Designing a Minibinder for a Bacillales Nudix Hydrolase

The target was a Nudix hydrolase domain-containing protein from Bacillales, and the binder was a helical minibinder of 63 residues. All structures and binding outcomes here were predicted by computation, and none was measured in an assay.

Target sequence: MNRVVYRTDYYVVEENGQKEIVVMDQIPESAAVVAVHQGCLLLVCQHREAVDEITWELPGGTVKPGEERKLAVKRELEEEAGVLCKDLSYMGSAYPMASLANRNVHFYFTDDLKVSGRQESNQDEDEDVRAVWVPLRDVYRKIKEGGRMDAMVGHGLLLSKLYGFLAID

Starting design: LYDRLTNAEATEAYDIRWIFAEAVDEGNSPELFAEARRRIAKLPPDAAEFVLQSFGKWLRGRQ

Structure prediction before any mutation:
């Protein structure tokens, strides 16, 4: 029987009988996408307060109540990166941190897309959240060399290889 | 703004914007623009406004 420690409209923090914290999101469903264009992976870079770092993440976000998951992915791609996509292939789901929270992430793949605008050139966006296209070989190298990325990047890339959307090396 | 649309309306609004983007990529295809406009005409006013505003924003990002 868990004790409520803190409550907001968006989540409840509970403590179990072993003094462990559990976070119960009101909307635990999220989706992320491995979007590939011309050999590059779309990533979102942003500062994450919990780790005090600029992180590299797959595009995605919360699936709103009543929203179909594919629409959520399409919405997030457009909002975060100005990307429209035609088709999405489902690759399953995962729990990012089941020991702490009830959030899950549904993974999709696409390479059938249209990009708005040019890649960033000389602009002020270097201070804020930013979508960037990174060559897949550089992503693989960063991971292999012990560089940190959000764990969903590696998981999404693994799923993409297992489903045959990306070449197995 | 997606929040104000049903899933069916949001899907159609998205599909229309894809057609608009295709029209641009095909060298401003009159046929694809005409198709997109015909489908917009069948949308509720809020959805139609969303399509036009969202595509305009998307296209400006290409500059």
């Amino acid at each position: 029987m868990n004790r409520v420690v803190y409550r907001t409209d968006y989540y409840v923090v509970e403590e179990n009988g072993q003094k462990e914290i559990v976070v119960m999101d009101q909307i635990p469903e999220s989706a992320a996408v491995v979007a590939v264009h011309q050999g590059c992976l779309l990533l979102v870079c942003q500062h994450r307060e919990a780790v005090d770092e600029i992180t590299w993440e797959l595009p995605g976000g919360t699936v709103k109540p009543g929203e179909e998951r594919k629409l959520a992915v399409k919405r997030e791609l457009e909002e975060e990166a100005g990307v429209l996509c035609k088709d999405l292939s489902y690759m399953g789901s995962a729990y990012p941190m089941a020991s702490l929270a009830n959030r899950n992430v549904h993974f999709y793949f696409t390479d059938d897309l249209k990009v708005s605008g040019r890649q960033e050139s000389n602009q002020d966006e270097d201070e804020d959240v930013r979508a960037v296209w990174v060559p897949l070989r550089d992503v693989y190298r960063k991971i292999k060399e012990g560089g940190r990325m959000d764990a969903m990047v590696g998981h999404g890339l693994l799923l993409s290889k297992l489903y045959g959307f990306l070449a197995i090396d | 703004l997606y929040d104000r649309l049903t899933n069916a309306e949001a899907t159609e609004a998205y599909d229309i914007r894809w057609i608009f983007a295709e029209a641009v990529d095909e060298g401003n295809s009159p046929e694809l623009f005409a198709e997109a406009r015909r489908r917009i005409a069948k949308l509720p006013p809020d959805a139609a406004e969303f399509v036009l505003q969202s595509f305009g924003k998307w296209l400006r990002g290409r500059q």

The starting design laid its first helix across a target helix and the neighboring strands. At one end, binder Y2 and D3 met target R75, E78 and K64, while N7 hydrogen-bonded to a target loop. Along the helix, binder Y14 touched target K74, R17 paired with target E78, W18 covered the strands around target L84 and L113, and D25 paired with target K114. From the third helix, binder W58 and R62 reached the region around target S116.

Each mutant was made from the best design so far, called the working design, and compared with it. Changes always refer to binder residues.

1. Under Y2V + R17M, the predicted affinity rose. Position 2, in the opening loop, lost its hydrogen bond to target E78 but still touched target R75. In the first helix, position 17 traded a salt bridge with target E78 for nonpolar contact with target L84. Covering that leucine may have helped, although neither change was tested alone. This mutant became the working design.

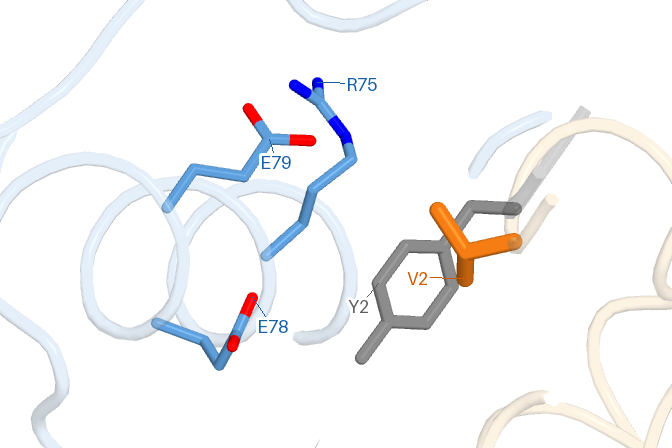
Y2V near target R75, E78 and E79, with the old side chain gray, the new one orange and target residues blue. These views use one predicted model apiece and draw its polar contacts as dashes; the text counts only contacts that most of the models share.

2. With W18Y + D25E, the binder was predicted to hold the target more loosely. The smaller ring at position 18 gained a hydrogen bond to target D112 but lost contact with target L84. The longer acid at position 25 kept the salt bridge to target K114. Either change could have been responsible, and both were dropped.

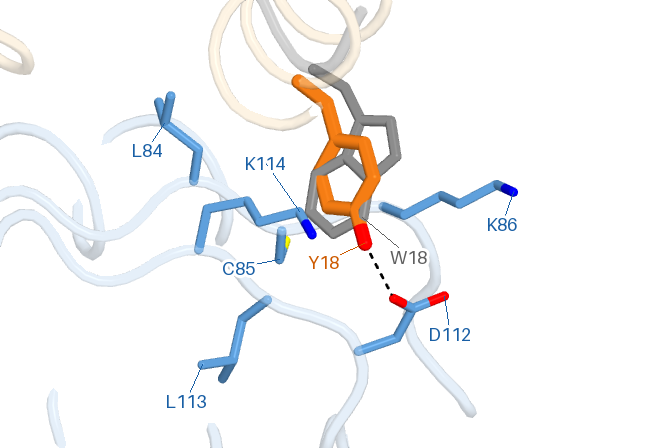
W18Y beside target L84, C85, K86, D112, L113 and K114.

3. No effect on affinity was expected from D25E + S54R. Binder E25 again paired with target K114. In the third helix, arginine formed a salt bridge with target E78, which serine had only grazed. Binder Y14 and R62 lost contacts, so gains and losses may have cancelled. The working design stood.

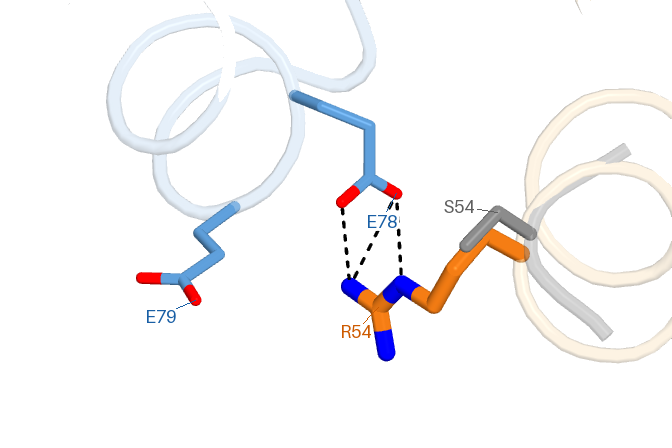
S54R beside target E78 and E79.

4. For K57Y + R62E, the prediction was a loss of affinity. These third-helix changes removed the salt bridge from binder K57 to target E78 and the hydrogen bonds from binder R62 to the backbone of target V115 and S116. Neither replacement found a steady partner. The binder shifted, drawing its W58 away from target L84 and K114, and the mutant was discarded.

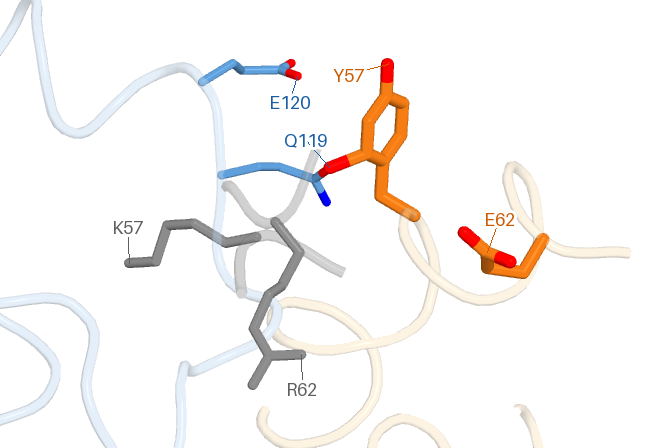
R62E and K57Y with target Q119 and E120, the old binder laid onto the new pose.

5. D3E + R62N probably impaired binding. Binder E3 retained the salt bridge to target K64, though with less close contact. Binder N62 only brushed target G117, and W58 again left target K114. The repeated pattern suggested that the long arginine helped secure this end of the binder. Neither change was kept.

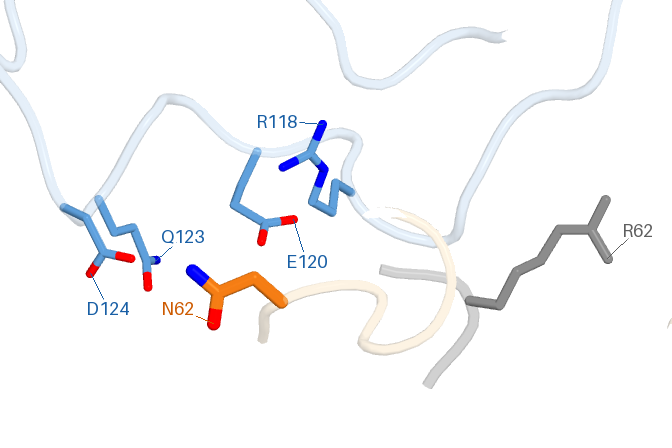
R62N with target R118, E120, Q123 and D124, the old binder laid onto the new pose.

6. Following T11N + W58E, the modelled complex was less stable. Binder N11, in the first helix, gained a hydrogen bond to target E68. Glutamate at position 58, however, hardly reached the surface that tryptophan had covered across target L84 and K114 to S116, and binder R62 also lost its hold. Removal of the broad ring was the likelier cause, and the pair was dropped.

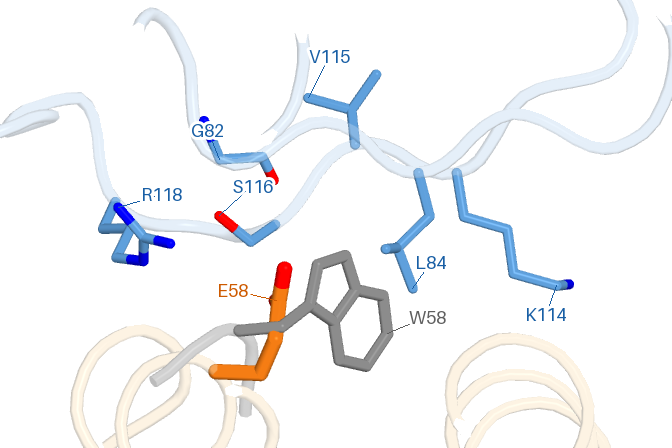
W58E near target G82, L84, K114, V115, S116 and R118.

7. Under N7Y + D15N, the predicted affinity fell sharply. Binder N7 had hydrogen-bonded to the backbone of target G66 and E68, whereas D15 had scarcely touched target K74. The mutant could not be placed on the target reliably, so its contacts offered no explanation. Loss of the asparagine's bonds was a plausible cause, and the working design was retained.

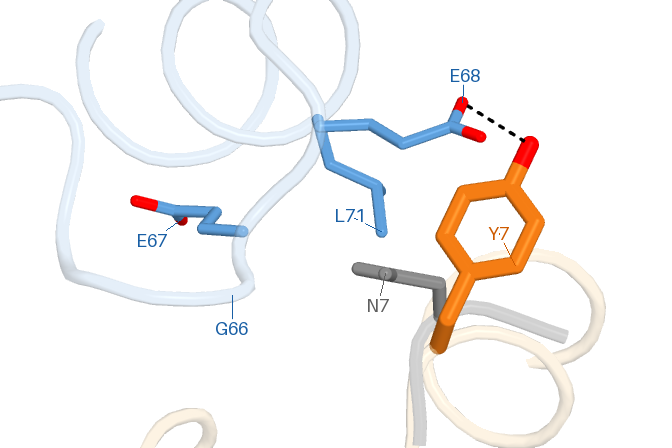
N7Y with target G66, E67, E68 and L71.

8. With N7R + T11V, the binder was expected to bind far more loosely. Binder V11 rested against target L71, but R7 merely lay against target E68, without the former backbone hydrogen bonds. A short amide apparently suited this loop better than a long cation, despite the nearby acids. The mutant was set aside.

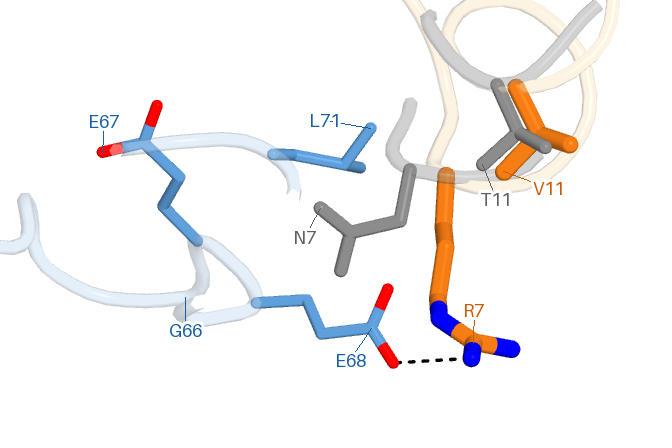
N7R and T11V beside target G66, E67, E68 and L71.

9. The predicted effect of V2L + N7P on affinity was detrimental. Leucine touched target R75 as valine had. Proline, which has no hydrogen-bond donor, made only glancing contact with target G66 and L71. The loss again pointed toward position 7, and neither change was adopted.

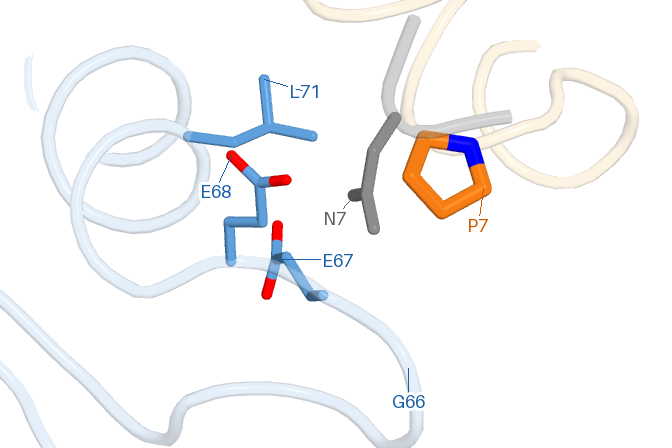
N7P beside target G66, E67, E68 and L71.

10. For T11W + K57Y, a large loss of affinity was predicted. Binder W11 spread over target E68, K70, L71 and K74 and hydrogen-bonded to E68, while Y57 again gave up the salt bridge to target E78. The added contact may have been outweighed by the missing charge, or the bulky ring may have fitted poorly. Both changes were discarded.

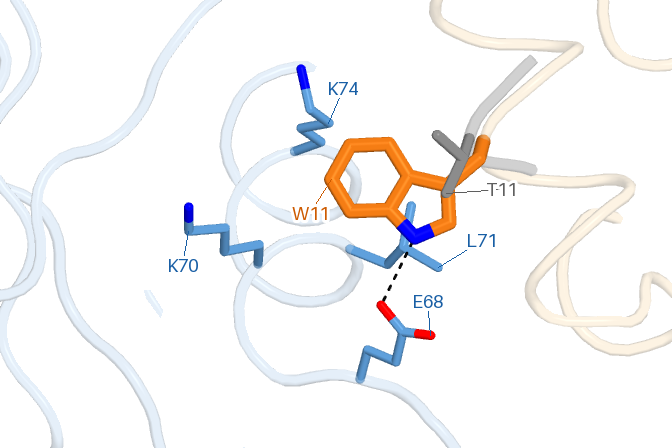
W11, introduced by T11W, against target E68, K70, L71 and K74.

11. W18Y alone probably made no difference to binding. Tyrosine again exchanged contact with target L84 for a hydrogen bond to target D112, and binder D15 paired with target K74. This neutral result suggested that the loss in mutant 2 came from D25E or from the combination. The working design kept tryptophan.

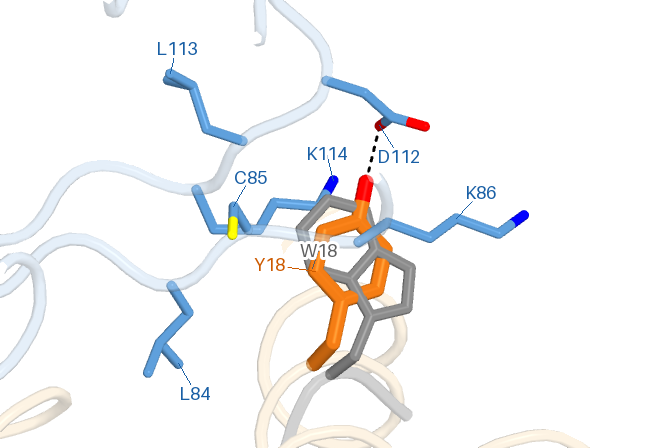
W18Y with target L84, C85, K86, D112, L113 and K114.

12. Following Y14L, the complex was predicted to be much less stable. Tyrosine had spanned L71, K74 and R75 on the target helix, but leucine reached only target K74 and E78. Binder V2 and N7 also lost contacts. The aromatic ring probably seated this whole end of the binder by lying across the leucine and the nonpolar stems of the basic residues. It was retained.

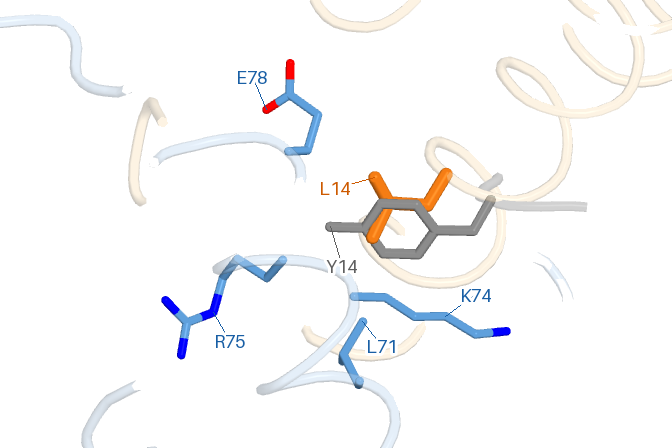
Y14L against target L71, K74, R75 and E78.

13. Under S54R + G61A, the predicted affinity increased. Binder R54 again formed a salt bridge with target E78, and W58 moved its hydrogen bond from the backbone of target K114 to that of G82. Binder A61 touched the target only lightly, but alanine favors helices more than glycine and may have steadied the third helix. Their separate contributions were unresolved, and both entered the working design.

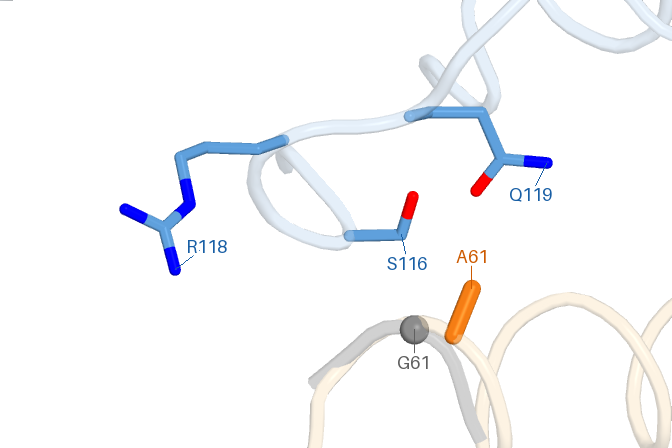
G61A near target S116, R118 and Q119.

14. With V2Y, the binder was predicted to hold the target more tightly. The restored tyrosine kept contact with target R75 and now lay against and hydrogen-bonded to target E67, rather than its original partner, E78. Its length and hydroxyl probably explained the gain, which also hinted that R17M had driven the improvement in mutant 1. The change was carried forward.

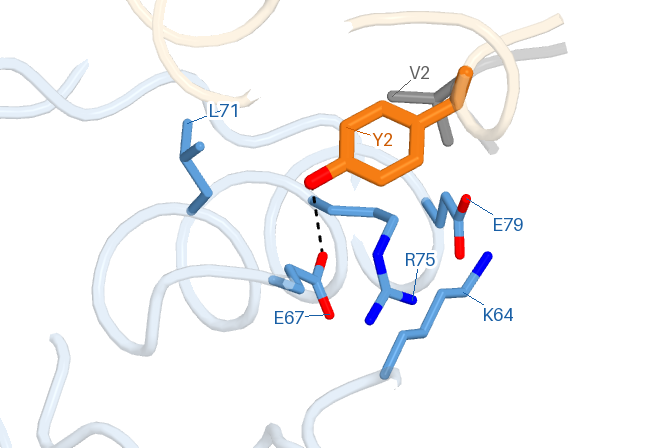
V2Y among target K64, E67, L71, R75 and E79.

15. N7Y + D25S was expected to reduce affinity. Binder Y7 hydrogen-bonded to the backbone of target P65 instead of G66 and E68, and binder Y2 lost close contact with target E67. Serine at position 25 could not maintain the salt bridge to target K114. Either end of the helix could have accounted for the loss, and the mutant was dropped.

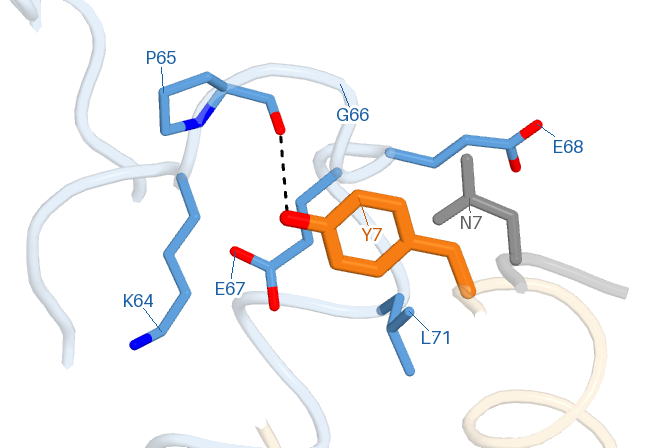
N7Y beside target K64, P65, G66, E67, E68 and L71.

16. For W18Y + S29D, no change in affinity was predicted. Binder Y18 covered the same target residues as tryptophan, this time including L84, and hydrogen-bonded to target D112. Position 29, in a binder loop, had no lasting contact with the target before or after. The working design stayed as it was.

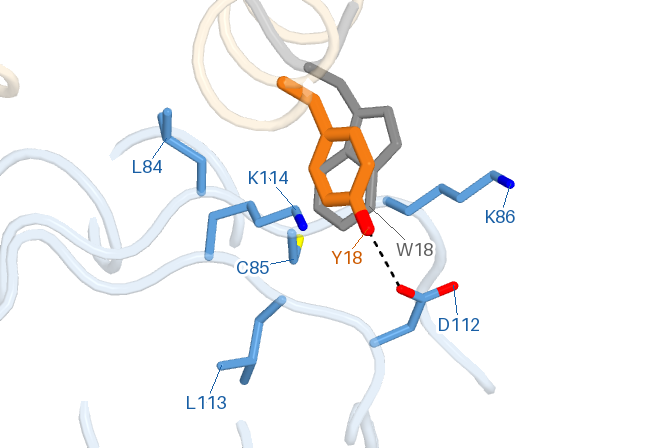
W18Y near target L84, C85, K86, D112, L113 and K114.

17. W18Y by itself probably left binding unchanged in this background too. Tyrosine lay across the target strands and hydrogen-bonded to target D112, while binder D15 again paired with target K74. These extra polar contacts brought no evident benefit, perhaps because they replaced bonds to water. Tryptophan was kept.

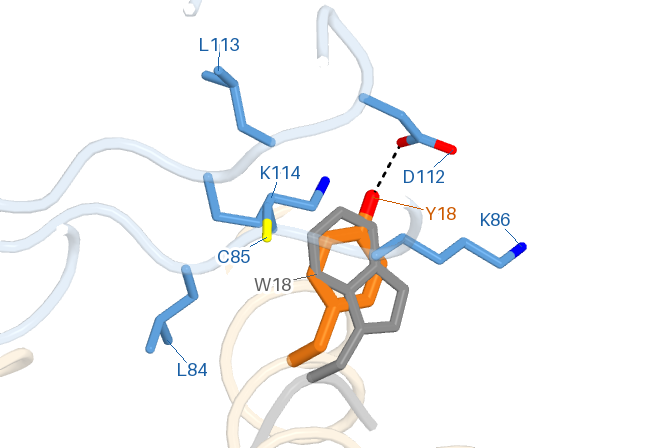
W18Y against target L84, C85, K86, D112, L113 and K114.

The best design was mutant 14, which differed from the start by R17M + S54R + G61A. It was predicted to bind far better than the starting design, and its interface was modelled with confidence.

Final design: LYDRLTNAEATEAYDIMWIFAEAVDEGNSPELFAEARRRIAKLPPDAAEFVLQRFGKWLRARQ

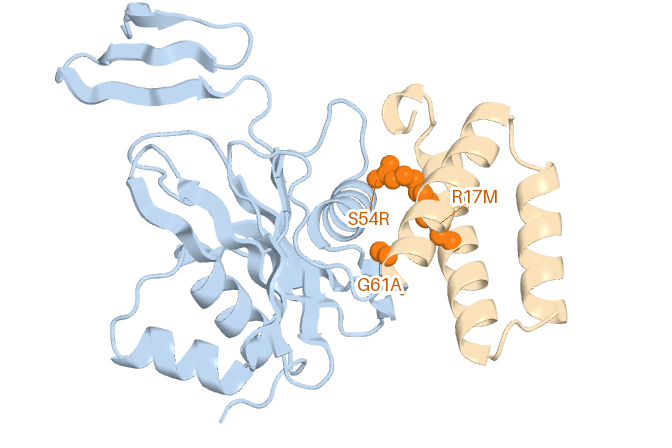
The whole final complex, with the target pale blue, the binder pale orange and side chains that differ from the start as orange spheres.

For this target, the predictions favored aromatic rings on its helix and strands, flanked by well-placed polar groups. The clearest preferences were for binder Y14 against target K74 and R75, and binder Y2 between target E67 and R75. Position 18 accepted either tryptophan or tyrosine. Evidence from paired changes supported N7 for bonding to the target's loop backbone, M17 and W58 over target L84, and R62 at target V115 and S116. It also favored D25 opposite target K114, basic residues at 54 and 57 near target E78, and alanine at 61.

The predictions argued against smaller aliphatic residues at binder positions 2 and 14, and against combinations that replaced N7, K57, W58 or R62. Added contacts at position 11 never compensated for the changes that accompanied them.